# Side-chain changes in a minibinder against a DUF4326 protein

The surface this binder covered was mostly helical, with flanking loops, and mixed small and hydrophobic side chains with charged groups and exposed backbone. It belonged to a DUF4326 domain-containing protein from Pseudomonadota, and the sequence shown may be one domain of it.

Target: MIQPGDVRVVSKRKGGTAPEPGEVVIDIDRTNPVLGNRHVLRDHRDAAGRQAVIEAFERDLEADLAAGGPMHAEIVRLATRVLAGERLALRCWCAPDRCHGDPIRDAIRSEAGLAPACDLSPARQAALF

Starting minibinder, 75 residues: QRERRRAQNRLLRRLYESYLAVYREFKSPKQEDAFERIKRRMSQGASVEEIRRYFRYLIRMIVEEYREERRRRRQ

This is the structural model for those sequences.
């Protein structure tokens, strides 16, 4: 049986949490046109501003997921890779501080059925057809 | 509500297209029937939430088929 994969947030910063051997790195900084956070934090020492930028991203993500947009499509793709056994390292500049990678990780885990309260068993889901 | 139903239909089409893109990457012929069943449920007025559950189940089916095929080739 292939072991299920997982997904976690790692850092581009020297001294931060690094990817482990065998993890596939997915950059989610602004070089990622789909998953990058486009909300700019002008003062990196501004903790309230950092939180506001992350919350703005969360709102964008929630709206995209509800609409079946491009972020949704990429998250579905990454979730299938996790289900197939890949271990994903979402890499950004903000970690270990809280960052937009946290809601992305949670969305991927939810789509892959790794959230604590898995919705339905495969047998019950098949019965819906 | 015609406007609500039209918005739901647009959402369902976008969801269908995004999952179809993933499905094509795995090239799973057994899942083609599942996609046709989902299309039928969409035309029959299935809720958005029901259709999301079907797509999540479909993804799990695709991955399980992939795992089974690799296991058989190794034996």
């Amino acid at each position: 049986m292939i072991q299920p994969g997982d997904v976690r947030v790692v850092s581009k910063r020297k001294g931060g949490t690094a990817p482990e051997p065998g993890e596939v790195v997915i950059d989610i900084d602004r070089t990622n046109p789909v998953l990058g956070n486009r909300h700019v934090l002008r003062d990196h020492r501004d903790a309230a501003g950092r939180q506001a930028v992350i919350e703005a991203f969360e709102r964008d993500l929630e709206a995209d997921l509800a609409a079946g947009g491009p972020m949704h499509a990429e998250i579905v793709r990454l979730a299938t890779r996790v289900l197939a056994g890949e271990r994903l390292a979402l890499r950004c500049w903000c970690a270990p501080d809280r960052c937009h990678g946290d809601p992305i990780r949670d969305a991927i885990r939810s789509e892959a059925g790794l959230a604590p309260a898995c919705d339905l068993s495969p047998a019950r889901q098949a019965a819906l057809f | 509500q015609r406007e609500r139903r039209r918005a739901q239909n647009r959402l369902l089409r976008r969801l269908y297209e995004s999952y179809l893109a993933v499905y094509r990457e795995f090239k799973s012929p057994k899942q083609e029937d599942a996609f046709e069943r989902i299309k039928r449920r969409m035309s029959q007025g299935a809720s958005v939430e029901e259709i999301r559950r079907y797509f999540r189940y479909l993804i799990r089916m695709i991955v399980e088929e992939y795992r089974e095929e690799r296991r058989r080739r190794r034996q």

All structures and binding outcomes here were predicted from modeled interfaces, and none was measured. Each step changed binder residues in the running best and was compared with that design.

## Step 1: Y19F + R60S

In binder helix 1, Tyr19 lay against target His72 and Val76 and hydrogen-bonded to Glu111. In helix 3, Arg60 grazed target Leu83, Ala112 and Gly113. With Y19F + R60S built in, the binder was predicted to be a far looser partner. No reliable pose emerged. Phenylalanine lacks the hydroxyl that bonded to Glu111, a plausible cost, though the serine may also have contributed.

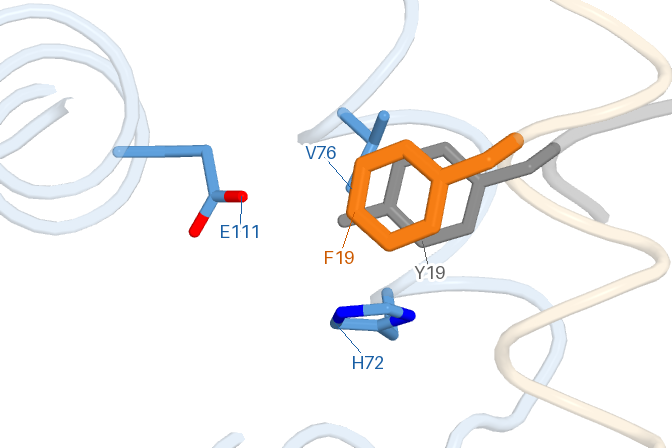
Y19F, with the old side chain in gray, the new one in orange and target His72, Val76 and Glu111 in blue. The close-ups each come from a single predicted structure, whose polar contacts are dashed; some don't hold up in repeat predictions, and the text doesn't count them.

## Step 2: V22A + Y57E

Binder Val22, in helix 1, touched target Val76, Arg77 and Thr80, while Tyr57, in helix 3, met target Phe129. In the calculations, V22A + Y57E appeared roughly neutral, and it was not kept. The pose shifted, with Ala22 touching only Val76 and Glu57 finding no steady partner. The shift may have compensated for the lost packing.

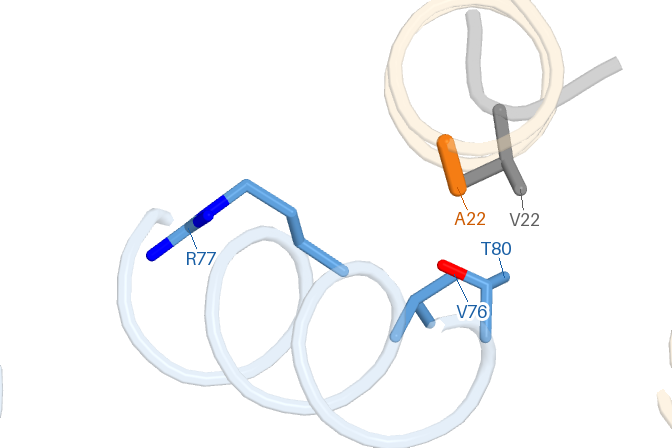
V22A beside target Val76, Arg77 and Thr80.

## Step 3: E25Y + R52H

Glu25, in binder helix 1, formed a salt bridge with target Arg77, and Arg52, in helix 3, hydrogen-bonded to the target backbone at Leu65 and Ala66. When modeled, E25Y + R52H appeared to impair binding severely. The binder could not be placed with confidence. Histidine probably lacked arginine's reach to that backbone, but the salt bridge was removed at the same time.

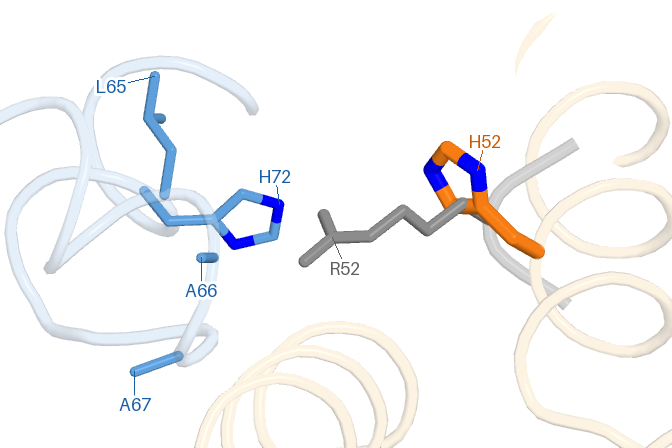
R52H laid onto the earlier pose, near target Leu65, Ala66, Ala67 and His72.

## Step 4: F26Y + R60I

Binder Phe26, in helix 1, rested on target Thr80, and binder Arg60 only brushed the area around target Leu83. Given F26Y + R60I, the target was predicted to find the binder a far tighter partner, and this became the running best.

Tyr26 stayed on Thr80, and Ile60 settled against Leu83. Binder Arg67 gained a hydrogen bond to the backbone of target Gln3, while binder Val22 lost target Val76. Better hydrophobic packing may have helped, as may a ring with a polar tip, but neither change was tested alone.

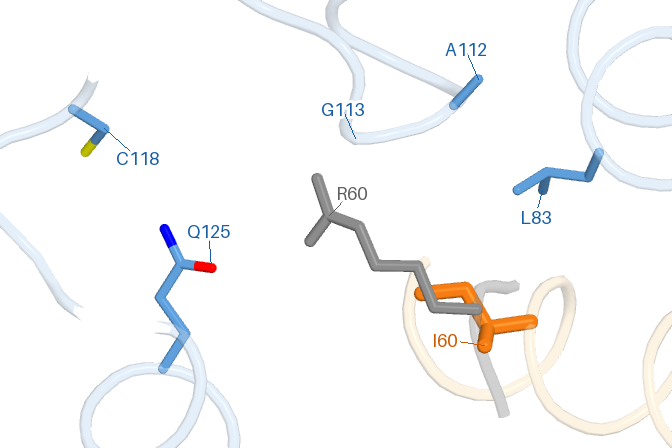
R60I among target Leu83, Ala112, Gly113, Cys118 and Gln125.

## Step 5: R52L + Y54F

Binder Arg52 still bonded to the backbone of target Leu65 and Ala66, whereas its helix 3 neighbor Tyr54 had no steady contact. According to the prediction, R52L + Y54F greatly compromised binding. There was no dependable pose to inspect. A leucine side chain cannot donate hydrogen bonds, which again suggested a role for Arg52, although Tyr54's hydroxyl could also have mattered.

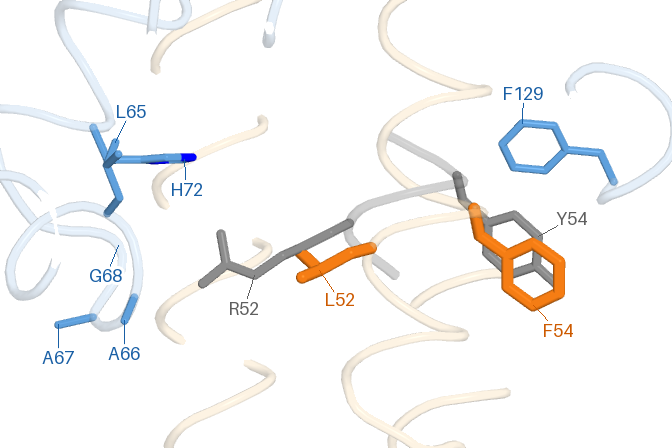
R52L + Y54F laid onto the earlier pose, with target Leu65, Ala66 and Phe129.

## Step 6: R53Y + I60R

In binder helix 3, Arg53 had no lasting contact and Ile60 lay against target Leu83. The modeled pair R53Y + I60R appeared to enhance binding and was carried forward.

Tyr53 packed against target Cys118 and Leu120 and bonded to the Cys118 backbone. The restored Arg60 touched Leu83 and bonded to the backbone of target Ala112 and Leu114. In binder helix 2, Ala34 gained target Phe129 and Arg37 gained Leu128. The new ring may have secured this loop region and let Arg60 sit more usefully. Isoleucine at 60 was evidently not essential.

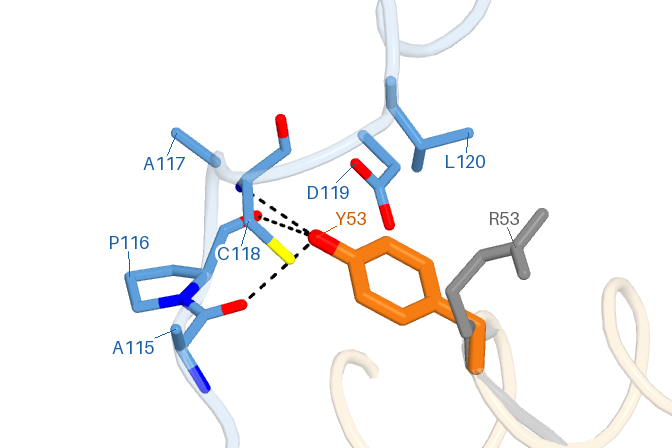
R53Y, with the old binder laid onto the new pose, beside target Ala115 through Leu120.

## Step 7: S18A + Y54D

Binder Ser18, in helix 1, sat against target Ala73, and Tyr54 now touched target Leu120 and Leu128. Introducing S18A + Y54D made the binder a much weaker predicted partner. Its placement was uncertain. A short, charged aspartate would be a poor substitute for a ring lying on leucines, though the effect of losing the serine hydroxyl could not be separated out.

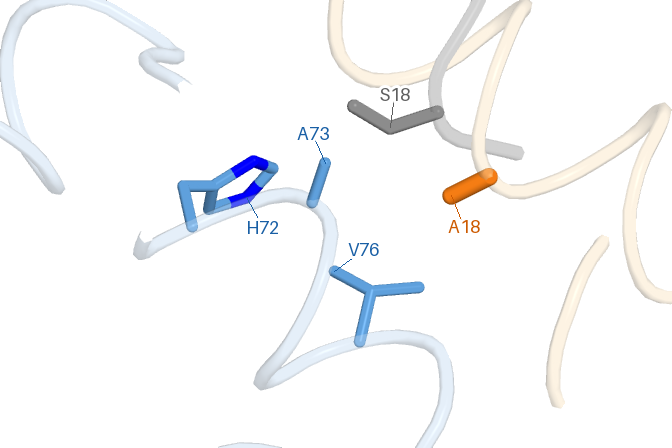
S18A laid onto the earlier pose, near target His72, Ala73 and Val76.

## Step 8: L11M + Y26H

Along binder helix 1, Leu11 touched target Ala67, and Tyr26 covered target Thr80 and Ala84. As computed, L11M + Y26H seemed to weaken binding sharply. No convincing complex resulted. Histidine is smaller and more polar than tyrosine, and methionine more flexible than leucine, so either might have loosened the packing.

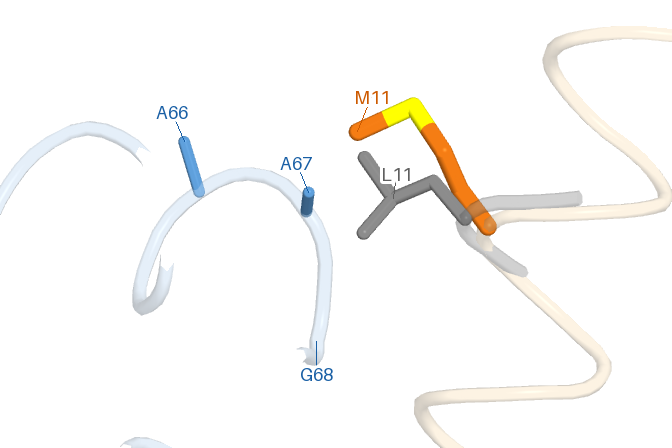
L11M beside target Ala66, Ala67 and Gly68.

## Step 9: S18E + V22T

Binder Ser18 and Val22 faced Ala73 and Thr80, respectively, along a target helix. Modeling S18E + V22T indicated a large loss of binding. Without a trustworthy pose, the cause remained a guess. Glutamate may have been too long and charged for the space by Ala73, and threonine put a hydroxyl where valine had offered a methyl group.

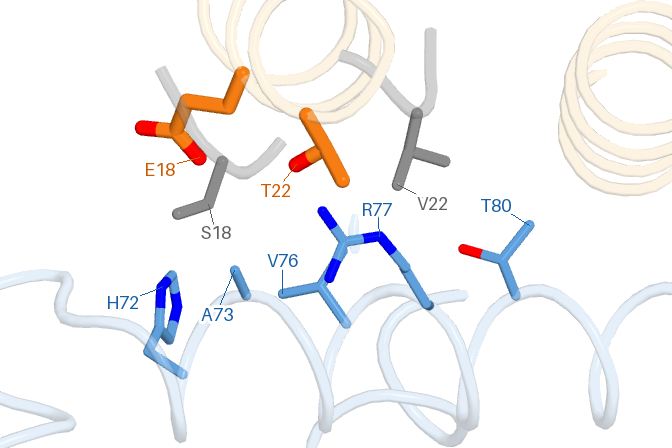
S18E + V22T facing target His72, Ala73, Val76, Arg77 and Thr80.

## Step 10: R56Y + Y66L

In binder helix 3, Arg56 lay against target Glu111 and Leu114, forming a salt bridge with the glutamate, and Tyr66 touched target Ala84. Carrying R56Y + Y66L, the binder was expected to hold the target far more loosely. The model settled on no clear arrangement. Tyrosine could not replace the positive charge beside Glu111, a likely penalty, and leucine may have fallen short of Ala84.

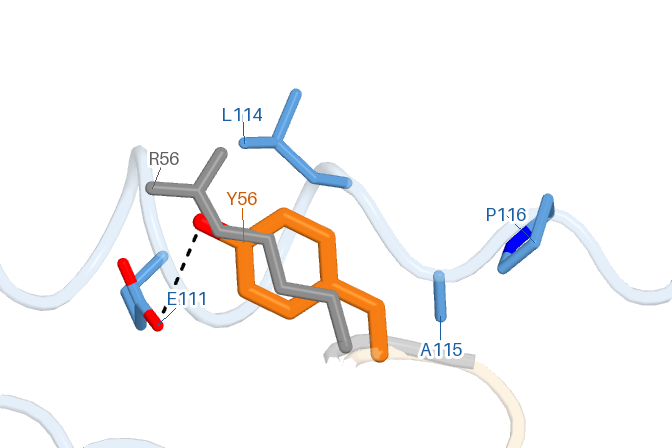
R56Y near target Glu111, Leu114, Ala115 and Pro116.

## Step 11: R14N + R67L

Arg14, in binder helix 1, bonded to the backbone of target Ala67 and touched Gly68. Arg67, in helix 3, leaned on target Ile2 and Ala84. By the prediction, R14N + R67L appeared to boost binding, and it became the running best.

Asn14 preserved the old contacts with a shorter side chain. Leu67 packed against Ile2, which binder Val63 now reached too. Leucine plausibly suited this hydrophobic spot, and asparagine may have given up less flexibility on bonding, but the gain belonged to the pair.

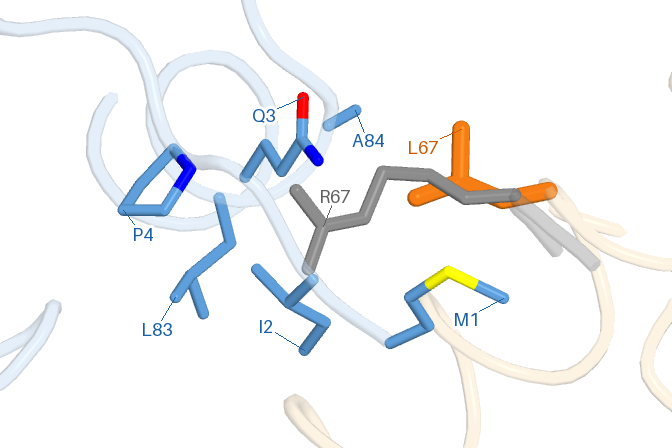
R67L near target Met1, Ile2, Gln3, Leu83 and Ala84.

## Step 12: L11I + N14E

Binder Leu11 touched target Ala67, while Asn14 bonded to that residue's backbone and met Gly68. In the model, L11I + N14E appeared to impair binding greatly. Ile11 still touched Ala67 and Glu14 still met Gly68, but the hydrogen bond was gone. Elsewhere, binder Val63 lost target Ile2, and Arg56 gained target Leu114. Unlike arginine and asparagine, charged glutamate cannot donate to a backbone carbonyl, which may explain much of the loss.

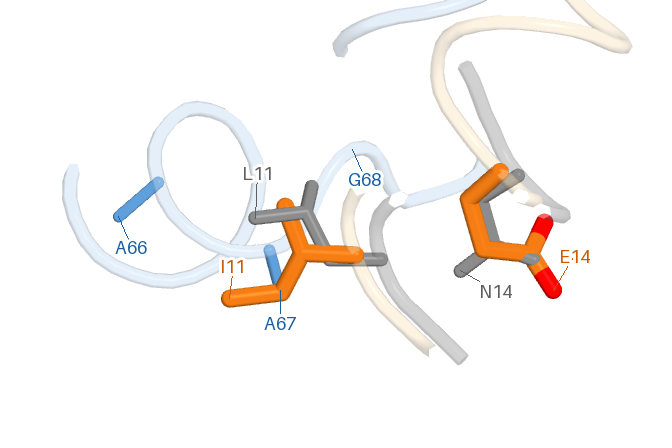
L11I + N14E beside target Ala66, Ala67 and Gly68.

## Step 13: R37A + R52I

Binder Arg37 now only skimmed target Leu128 and Phe129, while Arg52 held the backbone of target Leu65 and Ala66. With R37A + R52I, the target was predicted to have a far looser partner. No pose was well supported. Every replacement of Arg52 had accompanied a large drop, pointing to its backbone bonds, although each came with a second change.

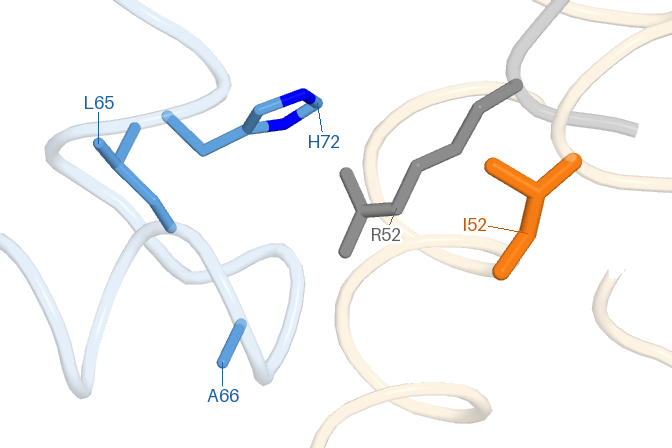
R52I laid onto the earlier pose, near target Leu65, Ala66 and His72.

## Step 14: E25R + R41M

Binder Glu25 made only glancing contact with target Arg77, and Arg41, in helix 2, bonded to the backbone of target Ala127. The computation suggested that E25R + R41M badly compromised binding. The binder adopted a different pose, in which Arg25 touched target Leu83 and bonded to the Glu111 backbone, while Met41 had no stable contact. Repulsion from Arg77 or loss of the Ala127 bond could have disfavored the earlier arrangement.

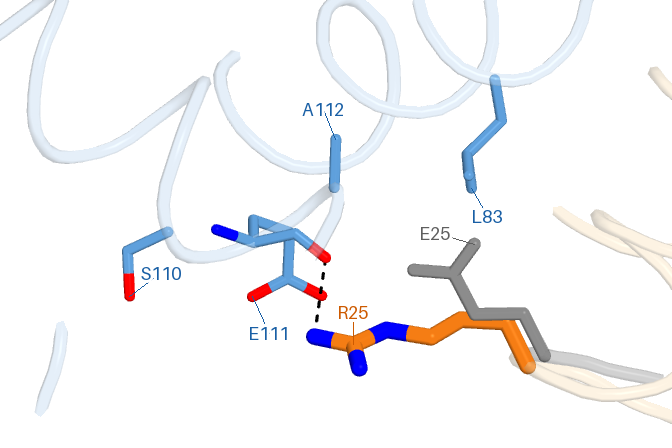
E25R, with the old binder laid onto the new pose, near target Leu83, Ser110, Glu111 and Ala112.

## Step 15: V22S + R71L

Binder Val22 rested on target Thr80, and Arg71, in helix 3, scarcely reached target Met1. Once modeled, V22S + R71L appeared to reduce binding steeply.

Ser22 touched Thr80 and hydrogen-bonded to it, while Leu71 remained marginal. Binder Tyr19 and Tyr26 gained packing, but Ile59 traded target Leu83 for Thr80, and binder Val63 and Glu64 lost target Ile2. The new bond may not have repaid the cost of taking a hydroxyl out of water. That reading fitted the tolerated alanine and disfavored threonine variants, though all were paired changes.

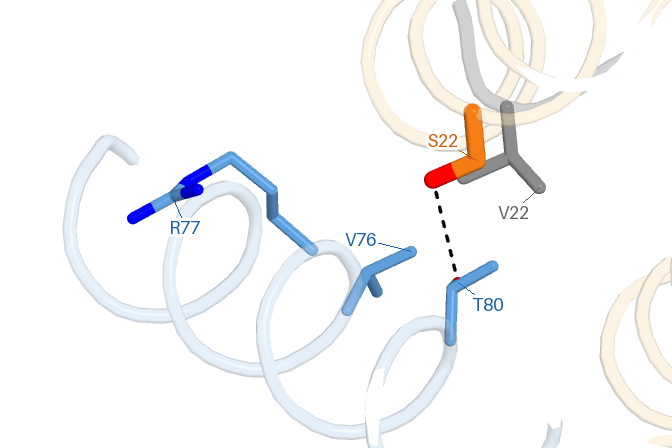
V22S beside target Val76, Arg77 and Thr80.

## Step 16: N14W + Y54F

Binder Asn14 bonded to the backbone of target Ala67 and touched Gly68, and Tyr54 lay on target Leu128. Building in N14W + Y54F gave a much weaker predicted partner. The complex had no reliable geometry. Tryptophan may have been too bulky and rigid to reproduce the backbone bond. Both variants containing Y54F had fared poorly, so the missing hydroxyl also remained a suspect.

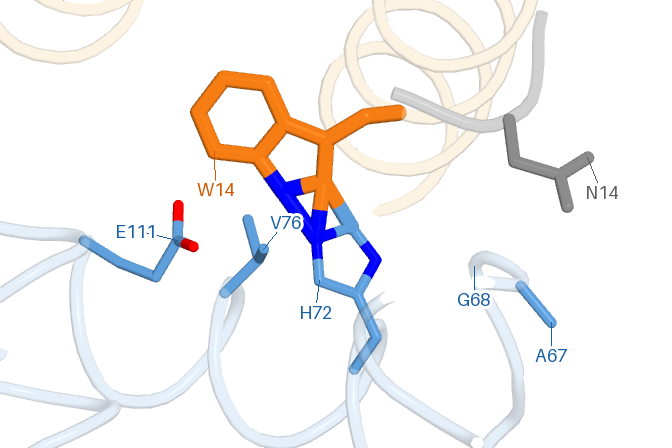
N14W near target Ala67, Gly68, His72, Val76 and Glu111.

## The overall best design

The best design came from step 11 and carried R14N + F26Y + R53Y + R67L, with position 60 back at arginine. Its predicted binding was far better than the start's, and its interface was modeled with confidence.

Final sequence: QRERRRAQNRLLRNLYESYLAVYREYKSPKQEDAFERIKRRMSQGASVEEIRYYFRYLIRMIVEEYLEERRRRRQ

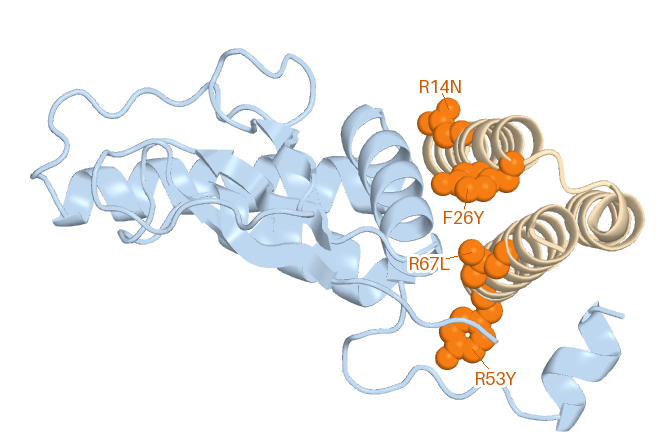
The whole final complex, with the target pale blue, the binder pale orange and side chains that differ from the start as orange spheres.

## What this target wants from a binder

The predictions favored hydrogen-bond donors facing exposed target backbone: binder Asn14 at Ala67, Arg52 at Leu65 and Ala66, Arg41 at Ala127 and Arg60 at Ala112, although isoleucine also served at 60. They also favored keeping binder Tyr19 and Arg56 as partners for target Glu111.

For packing, the favored binder had a small residue at 18, a small nonpolar one at 22 and tyrosine at 26, along the target helix bearing Ala73 and Thr80. Binder Tyr53 covered target Leu120 and Arg124, Tyr54 covered Leu128, and aliphatic Val63 and Leu67 met target Ile2.

Because changes came in pairs, each preference remained an inference. The predictions argued against replacing binder Arg52 or Arg56, removing the hydroxyl from Tyr19 or Tyr54, or introducing acids at 14, 18 or 54, a bulky ring at 14, a hydroxyl at 22 or a positive charge at 25.